Mutating an antibody Fv against a DUF1902 domain-containing protein

The target was this sequence from a DUF1902 domain-containing protein of Enterobacterales: MGVVITRIEAFVVNVIHDDMWIAECDELGLVTEAKTYDELTEKVWEIAPELYEINGLGDHSEVFRLKFVQEQSSDSRVAL

The starting antibody Fv was: VH: QVQLQQSGAELVKPGASVKLSCKASGYTSILQILQWVKQRPGQGLEWIGEIIPVIDKVNYNQKFKGKATLTVDTSSSTAYMQLSSLTSEDSAVYYCANRAASINYWGQGTTLTVSS VL: DVVMTQTPLSLPVSLGDQASISCRSSQSLVNSNGNRQLHWYLQKPGQSPKLLIYKATDRQSGVPDRFSGSGSGTDFTLKISRVEAEDLGVYFCSQYLKKTYTFGGGTKLEIK

Predicted complex (target, then binder):
Amino acid sequence: MGVVITRIEAFVVNVIHDDMWIAECDELGLVTEAKTYDELTEKVWEIAPELYEINGLGDHSEVFRLKFVQEQSSDSRVAL
Amino acid sequence: QVQLQQSGAELVKPGASVKLSCKASGYTSILQILQWVKQRPGQGLEWIGEIIPVIDKVNYNQKFKGKATLTVDTSSSTAYMQLSSLTSEDSAVYYCANRAASINYWGQGTTLTVSS
Amino acid sequence: DVVMTQTPLSLPVSLGDQASISCRSSQSLVNSNGNRQLHWYLQKPGQSPKLLIYKATDRQSGVPDRFSGSGSGTDFTLKISRVEAEDLGVYFCSQYLKKTYTFGGGTKLEIK
């Protein structure tokens, strides 16, 4: 209860699909790619905690949240 | 500890090319998005461009297209910037740095002097 | 192109004074997420720049709370409540919009 600090706002992770799934989060300085959406989210979470700490956003005792945002169009829908 | 270690000072003649290096040590996540910045004596900071190794993307300041070429060797955790067709206008300190919301950790800089 | 105008060019102070540095942009620095894309750096003599404040108001880890940032969409201020010798150097603001960075011309904070 007393040792975990949650940020109020989630960091926005923009998700784009163009041949590969690509995730970008400017606030974390994060860019990664993967063949599937599930693999992409796994890679994002593998990298994000270290970037959070390295870039001085907080320390390892803190909990932060990510909001994944993706836009799809009706003529280029991508299966998840 | 996270560090960006840049190559040593260079003294070169006009018309030559030079390749500057920036080696990451510590956690490799610092190489996620790497910036290059120019600082001429008595002048401010000038953004050259950025490289995003995972997706093989380089974004250049238009002013530096054709002048600078950014690459990364991920196996050695080393970023490079090649400057071509050097003139005295290229004499400056050059920095590499990582990016998050802003440019965050900076290397120590490499001084380039272009002199006949 | 976003033009960044930084004032003053030189700011002489006595230790313990309050200092105030202004940065003005030619267009709003508020991005689509509502974040102000204005950042402050200090470059001490012979050193590389060091990030102080990001997103106009957020202090980087390890930066003393005597540094504070404020501002609107185009007008931004860095304040130092009590200047110490370690604060001397050149201050730069920067912006990041549309995947480009632009820096202000710098303000030299120096002893009177």

Antibody residues carry H: (heavy chain) or L: (light chain), and target residues have no prefix. Numbering is sequential along each chain. All structures and binding effects came from computation, not experiment.

The site combined an acidic loop (D26, E27), strand residues (I22, G29 to E33) and a helical stretch running from I47 to N55. CDR-H1 spanned helix and strand, CDR-H2 covered the strands, and CDR-H3 reached D26, I54 and N55. The light chain met E27 and N55 to L57. The starting design served as the first lead.

Trial 1 combined H:R99→K and H:A101→Y. The arginine formed a salt bridge with D26, and the alanine made a backbone hydrogen bond to it. The pair was predicted to impair binding. Both interactions survived and the tyrosine bonded to E27, but H:N104 lost its bond to the N55 backbone. Lysine may have been an imperfect substitute for arginine's broad guanidinium group.

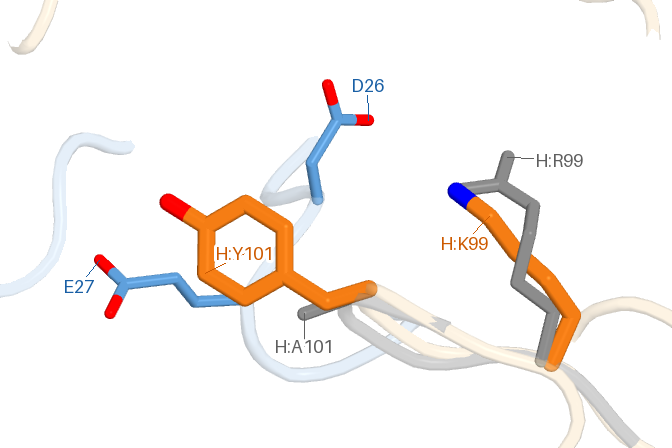
H:R99→K and H:A101→Y beside D26 and E27, with old side chains gray, new ones orange and target residues blue. Throughout, dashed lines are the polar contacts of just the one model drawn; the description keeps to bonds found in a majority of the models.

Trial 2 made H:I55→R and H:A100→W. The isoleucine lay against I22, V31 and E33, the alanine against N55. Predicted binding was greatly impaired. The arginine reached E24 and the tryptophan leaned on D26, but H:N98 and H:N104 lost their hydrogen bonds to N55. The bulky indole probably disturbed that network.

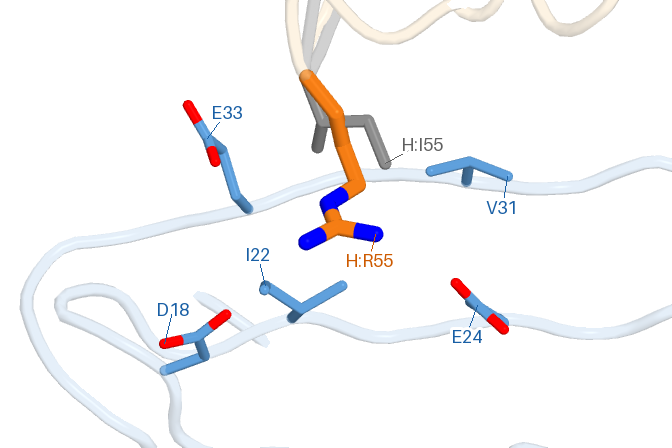
H:I55→R near I22, E24, V31 and E33.

Trial 3 tried H:I55→N at the same strand contact, with H:R99→Y at the D26 salt bridge. This was predicted to impair binding severely. The complex could not be modelled reliably, but giving up both a hydrophobic side chain and a paired charge was a plausible cause.

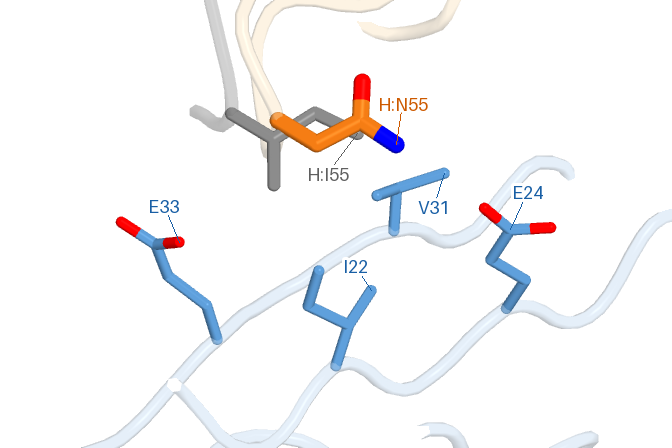
H:I55→N, overlaid on the lead's pose, near I22, V31 and E33.

Trial 4 introduced H:V54→A, where valine touched T32, and L:N31→D, at a position without lasting target contact. Together they were predicted to improve binding, and the variant became the current lead. The alanine only grazed V31 to E33 and the aspartate found no partner, so the contacts did not explain the gain.

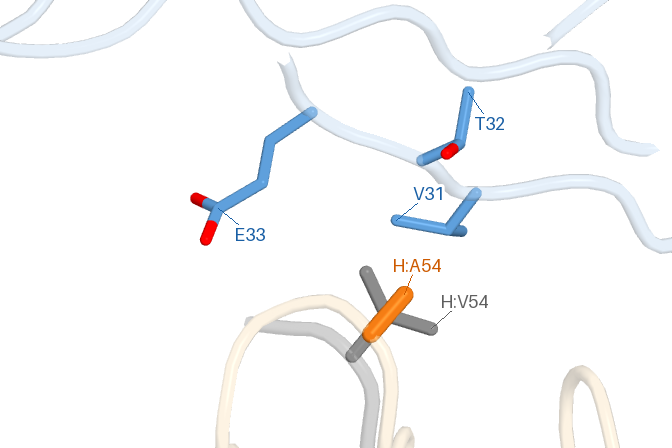
H:V54→A beside V31, T32 and E33.

In trial 5, L:N35→I and L:K99→N replaced residues with no regular target partner. The prediction was impaired binding. The isoleucine merely brushed E9 and E27, while H:V2 left I54 and L:Q60 lost its bond to the N55 backbone, suggesting an indirect effect.

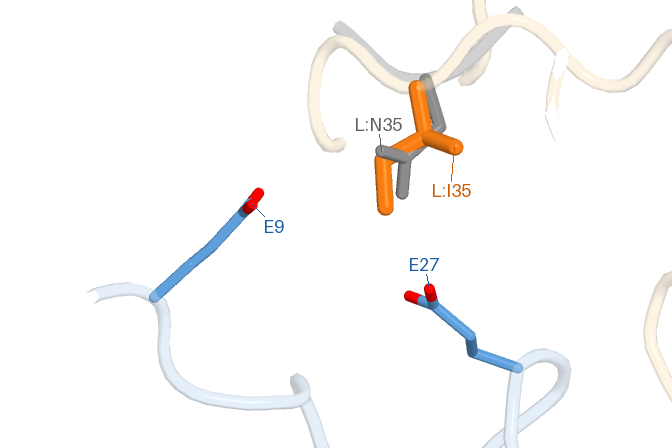
L:N35→I near E9 and E27, with the lead overlaid on the new pose.

Trial 6 paired H:Q32→L with H:A101→L. The glutamine bonded to the V31 backbone and touched L51, while the alanine held the D26 backbone. These mutations were predicted to impair binding. H:L101 kept its bond and reached E27, but H:L32 made little contact and CDR-H1 rearranged along the helix. Leucine's side chain cannot hydrogen-bond, which probably cost the loop an anchor.

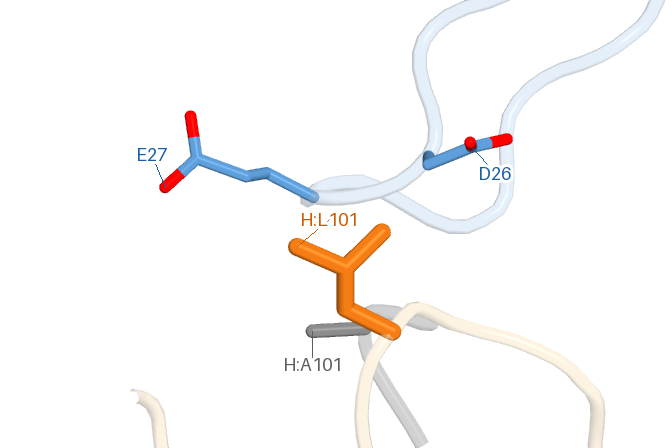
H:A101→L beside D26 and E27.

Trial 7 made H:S29→G, removing a side chain that bonded to E50 and touched L51, and H:A101→D, at the D26 backbone contact. A large impairment of binding was predicted, and no dependable pose emerged. The acidic loop may have repelled the aspartate, and glycine may have loosened CDR-H1.

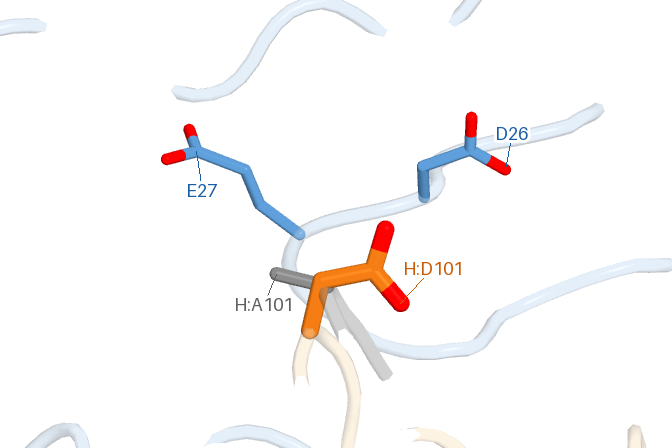
H:A101→D, overlaid on the lead's pose, beside D26 and E27.

Trial 8 changed the same E50 partner with H:S29→N and added L:K98→E, where lysine had no stable contact. Binding was predicted to be impaired. The asparagine still bonded to E50 and touched I47 and L51, so the contacts offered no clear cause. The charge reversal might have been unfavorable against an acidic site.

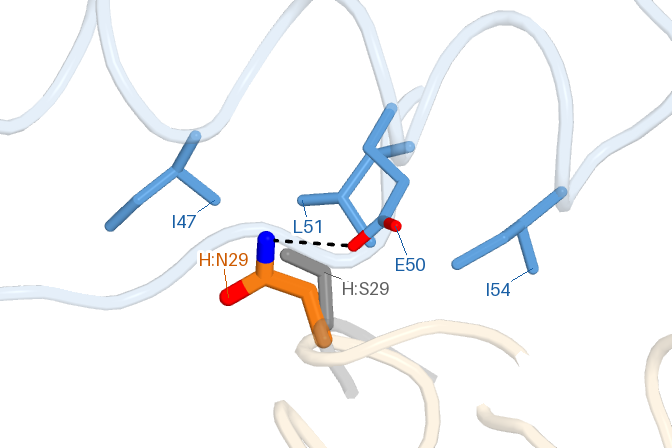
H:S29→N among I47, E50, L51 and I54.

Trial 9 introduced H:I33→R and H:I52→R. Both isoleucines rested on V31, and H:I33 also on G29. The pair was predicted to impair binding sharply, despite new salt bridges to D26 and E24. Burying charged groups around hydrophobic V31 probably cost more than the bridges repaid.

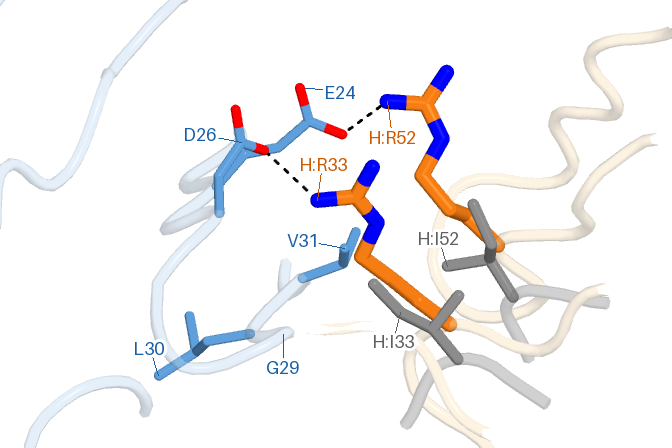
H:I33→R and H:I52→R near E24, D26, G29 and V31.

Trial 10 combined H:Q32→F, at the V31 backbone bond, with H:Y105→N, where tyrosine lay against I54. This was predicted to impair binding. The pose shifted, and although H:N105 bonded to the I54 backbone, the phenylalanine held no lasting contact and CDR-H1 lost packing against E50 and L51. Losing the glutamine was again a likely cause.

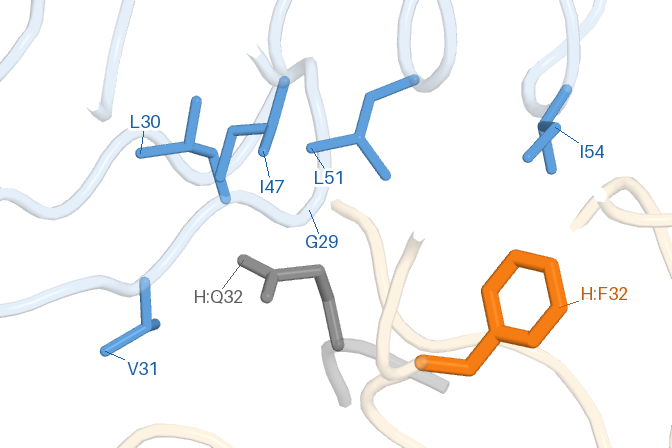
H:Q32→F near V31, I47, L51 and I54.

Trial 11 made H:A101→F at the D26 backbone contact and H:S102→A, where serine had no steady partner. Predicted binding improved, and both mutations entered the current lead. The phenylalanine kept the backbone bond and lay across D26 and E27, while L:Y96 gained a bond to D26 and L:K99 a salt bridge to E24. The added packing may have helped. Tyrosine and leucine had also reached E27, but alongside other mutations that could have masked a benefit.

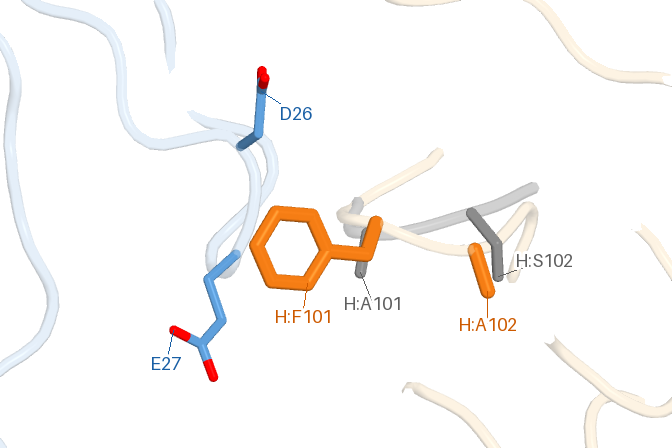
H:A101→F and H:S102→A near D26 and E27.

Trial 12 applied H:A54→V, where alanine skimmed the strand, and L:Y101→F, at a position without regular contact. Predicted binding was essentially unchanged, so the current lead stayed. The restored valine touched T32 again, apparently to little effect.

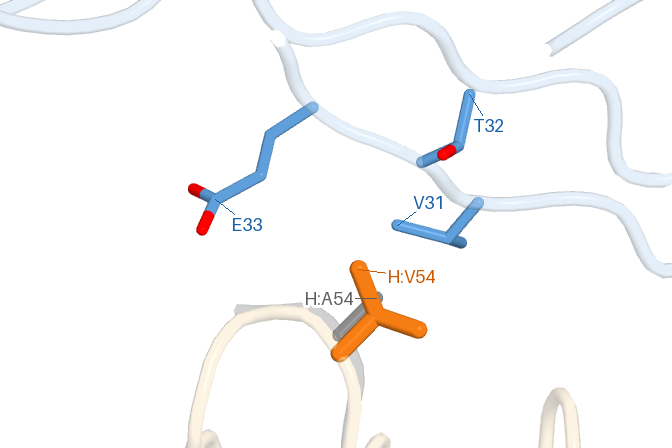
H:A54→V beside V31, T32 and E33.

Trial 13 repeated H:A54→V with L:T57→S, another position lacking a stable contact. Again little change in binding was predicted, and neither mutation was kept. Valine met V31 and T32. The two reversions suggested that position H:54 tolerated either residue, and that L:N31→D may have mattered in trial 4.

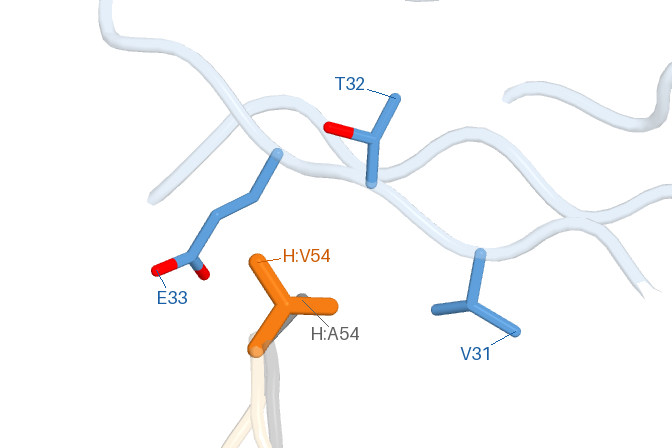
H:A54→V in trial 13, with V31, T32 and E33.

Trial 14 made H:Q32→M and H:R99→T, replacing the partners of the V31 backbone and D26. The variant was predicted to impair binding greatly. Methionine nestled among L30, V31, I47 and L51, but the backbone bond and salt bridge disappeared, as did bonds from H:N98 and H:N104 to N55. Extra hydrophobic contact seemingly could not replace these polar anchors.

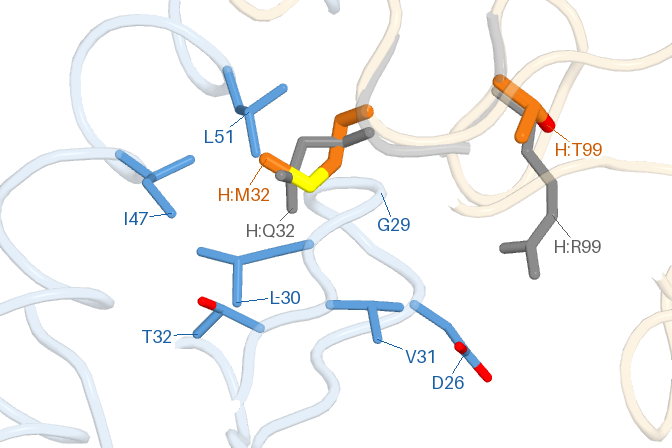
H:Q32→M and H:R99→T near D26, L30, V31, I47 and L51.

Trial 15 combined H:Y105→N and L:K99→N. In the current lead, the tyrosine no longer held the target steadily, and the lysine paired with E24. The mutations were predicted to improve binding and were kept. H:N105 bonded to the I54 backbone and H:Y27 engaged E53, which perhaps outweighed the lost light-chain links to E24, D26 and E27. Each mutation had earlier appeared in a losing pair, so a pair's result need not apply to its members.

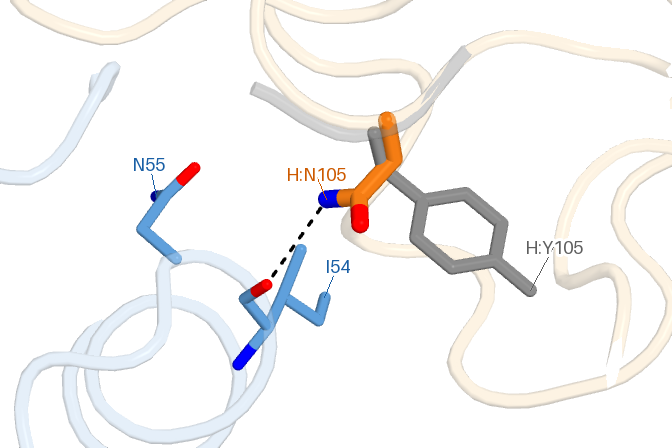
H:Y105→N beside I54 and N55.

This variant was the best overall, carrying H:V54→A, H:A101→F, H:S102→A, H:Y105→N, L:N31→D and L:K99→N. Its interface was modelled with confidence, and its predicted binding was greatly improved over the start.

Its sequence was: VH: QVQLQQSGAELVKPGASVKLSCKASGYTSILQILQWVKQRPGQGLEWIGEIIPAIDKVNYNQKFKGKATLTVDTSSSTAYMQLSSLTSEDSAVYYCANRAFAINNWGQGTTLTVSS VL: DVVMTQTPLSLPVSLGDQASISCRSSQSLVDSNGNRQLHWYLQKPGQSPKLLIYKATDRQSGVPDRFSGSGSGTDFTLKISRVEAEDLGVYFCSQYLKNTYTFGGGTKLEIK

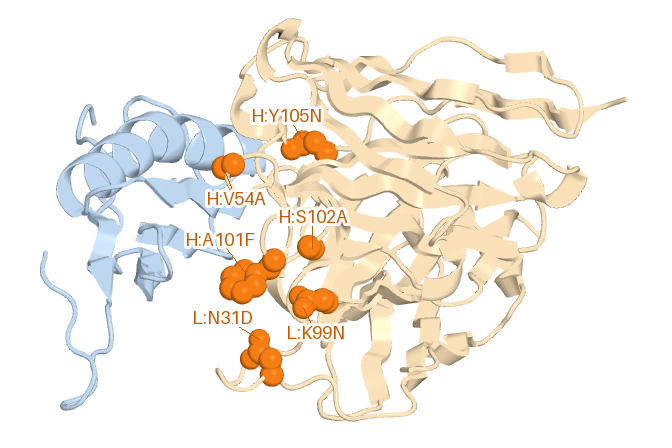
The final complex, with the target pale blue, the antibody pale orange and mutated side chains as orange spheres.

The predictions favored polar anchors around a hydrophobic patch: glutamine at H:32 for the V31 backbone, arginine at H:99 for D26, serine at H:29 for E50, and asparagines at H:98 and H:104 for N55. Isoleucines at H:33, H:52 and H:55 suited the surface around V31. Phenylalanine at H:101 over the acidic loop and asparagine at H:105 beside I54 accompanied gains, though neither was tested alone. The predictions disfavored variants that put charge over V31, acid at H:101 or bulk at H:100, or that traded a polar anchor for more packing.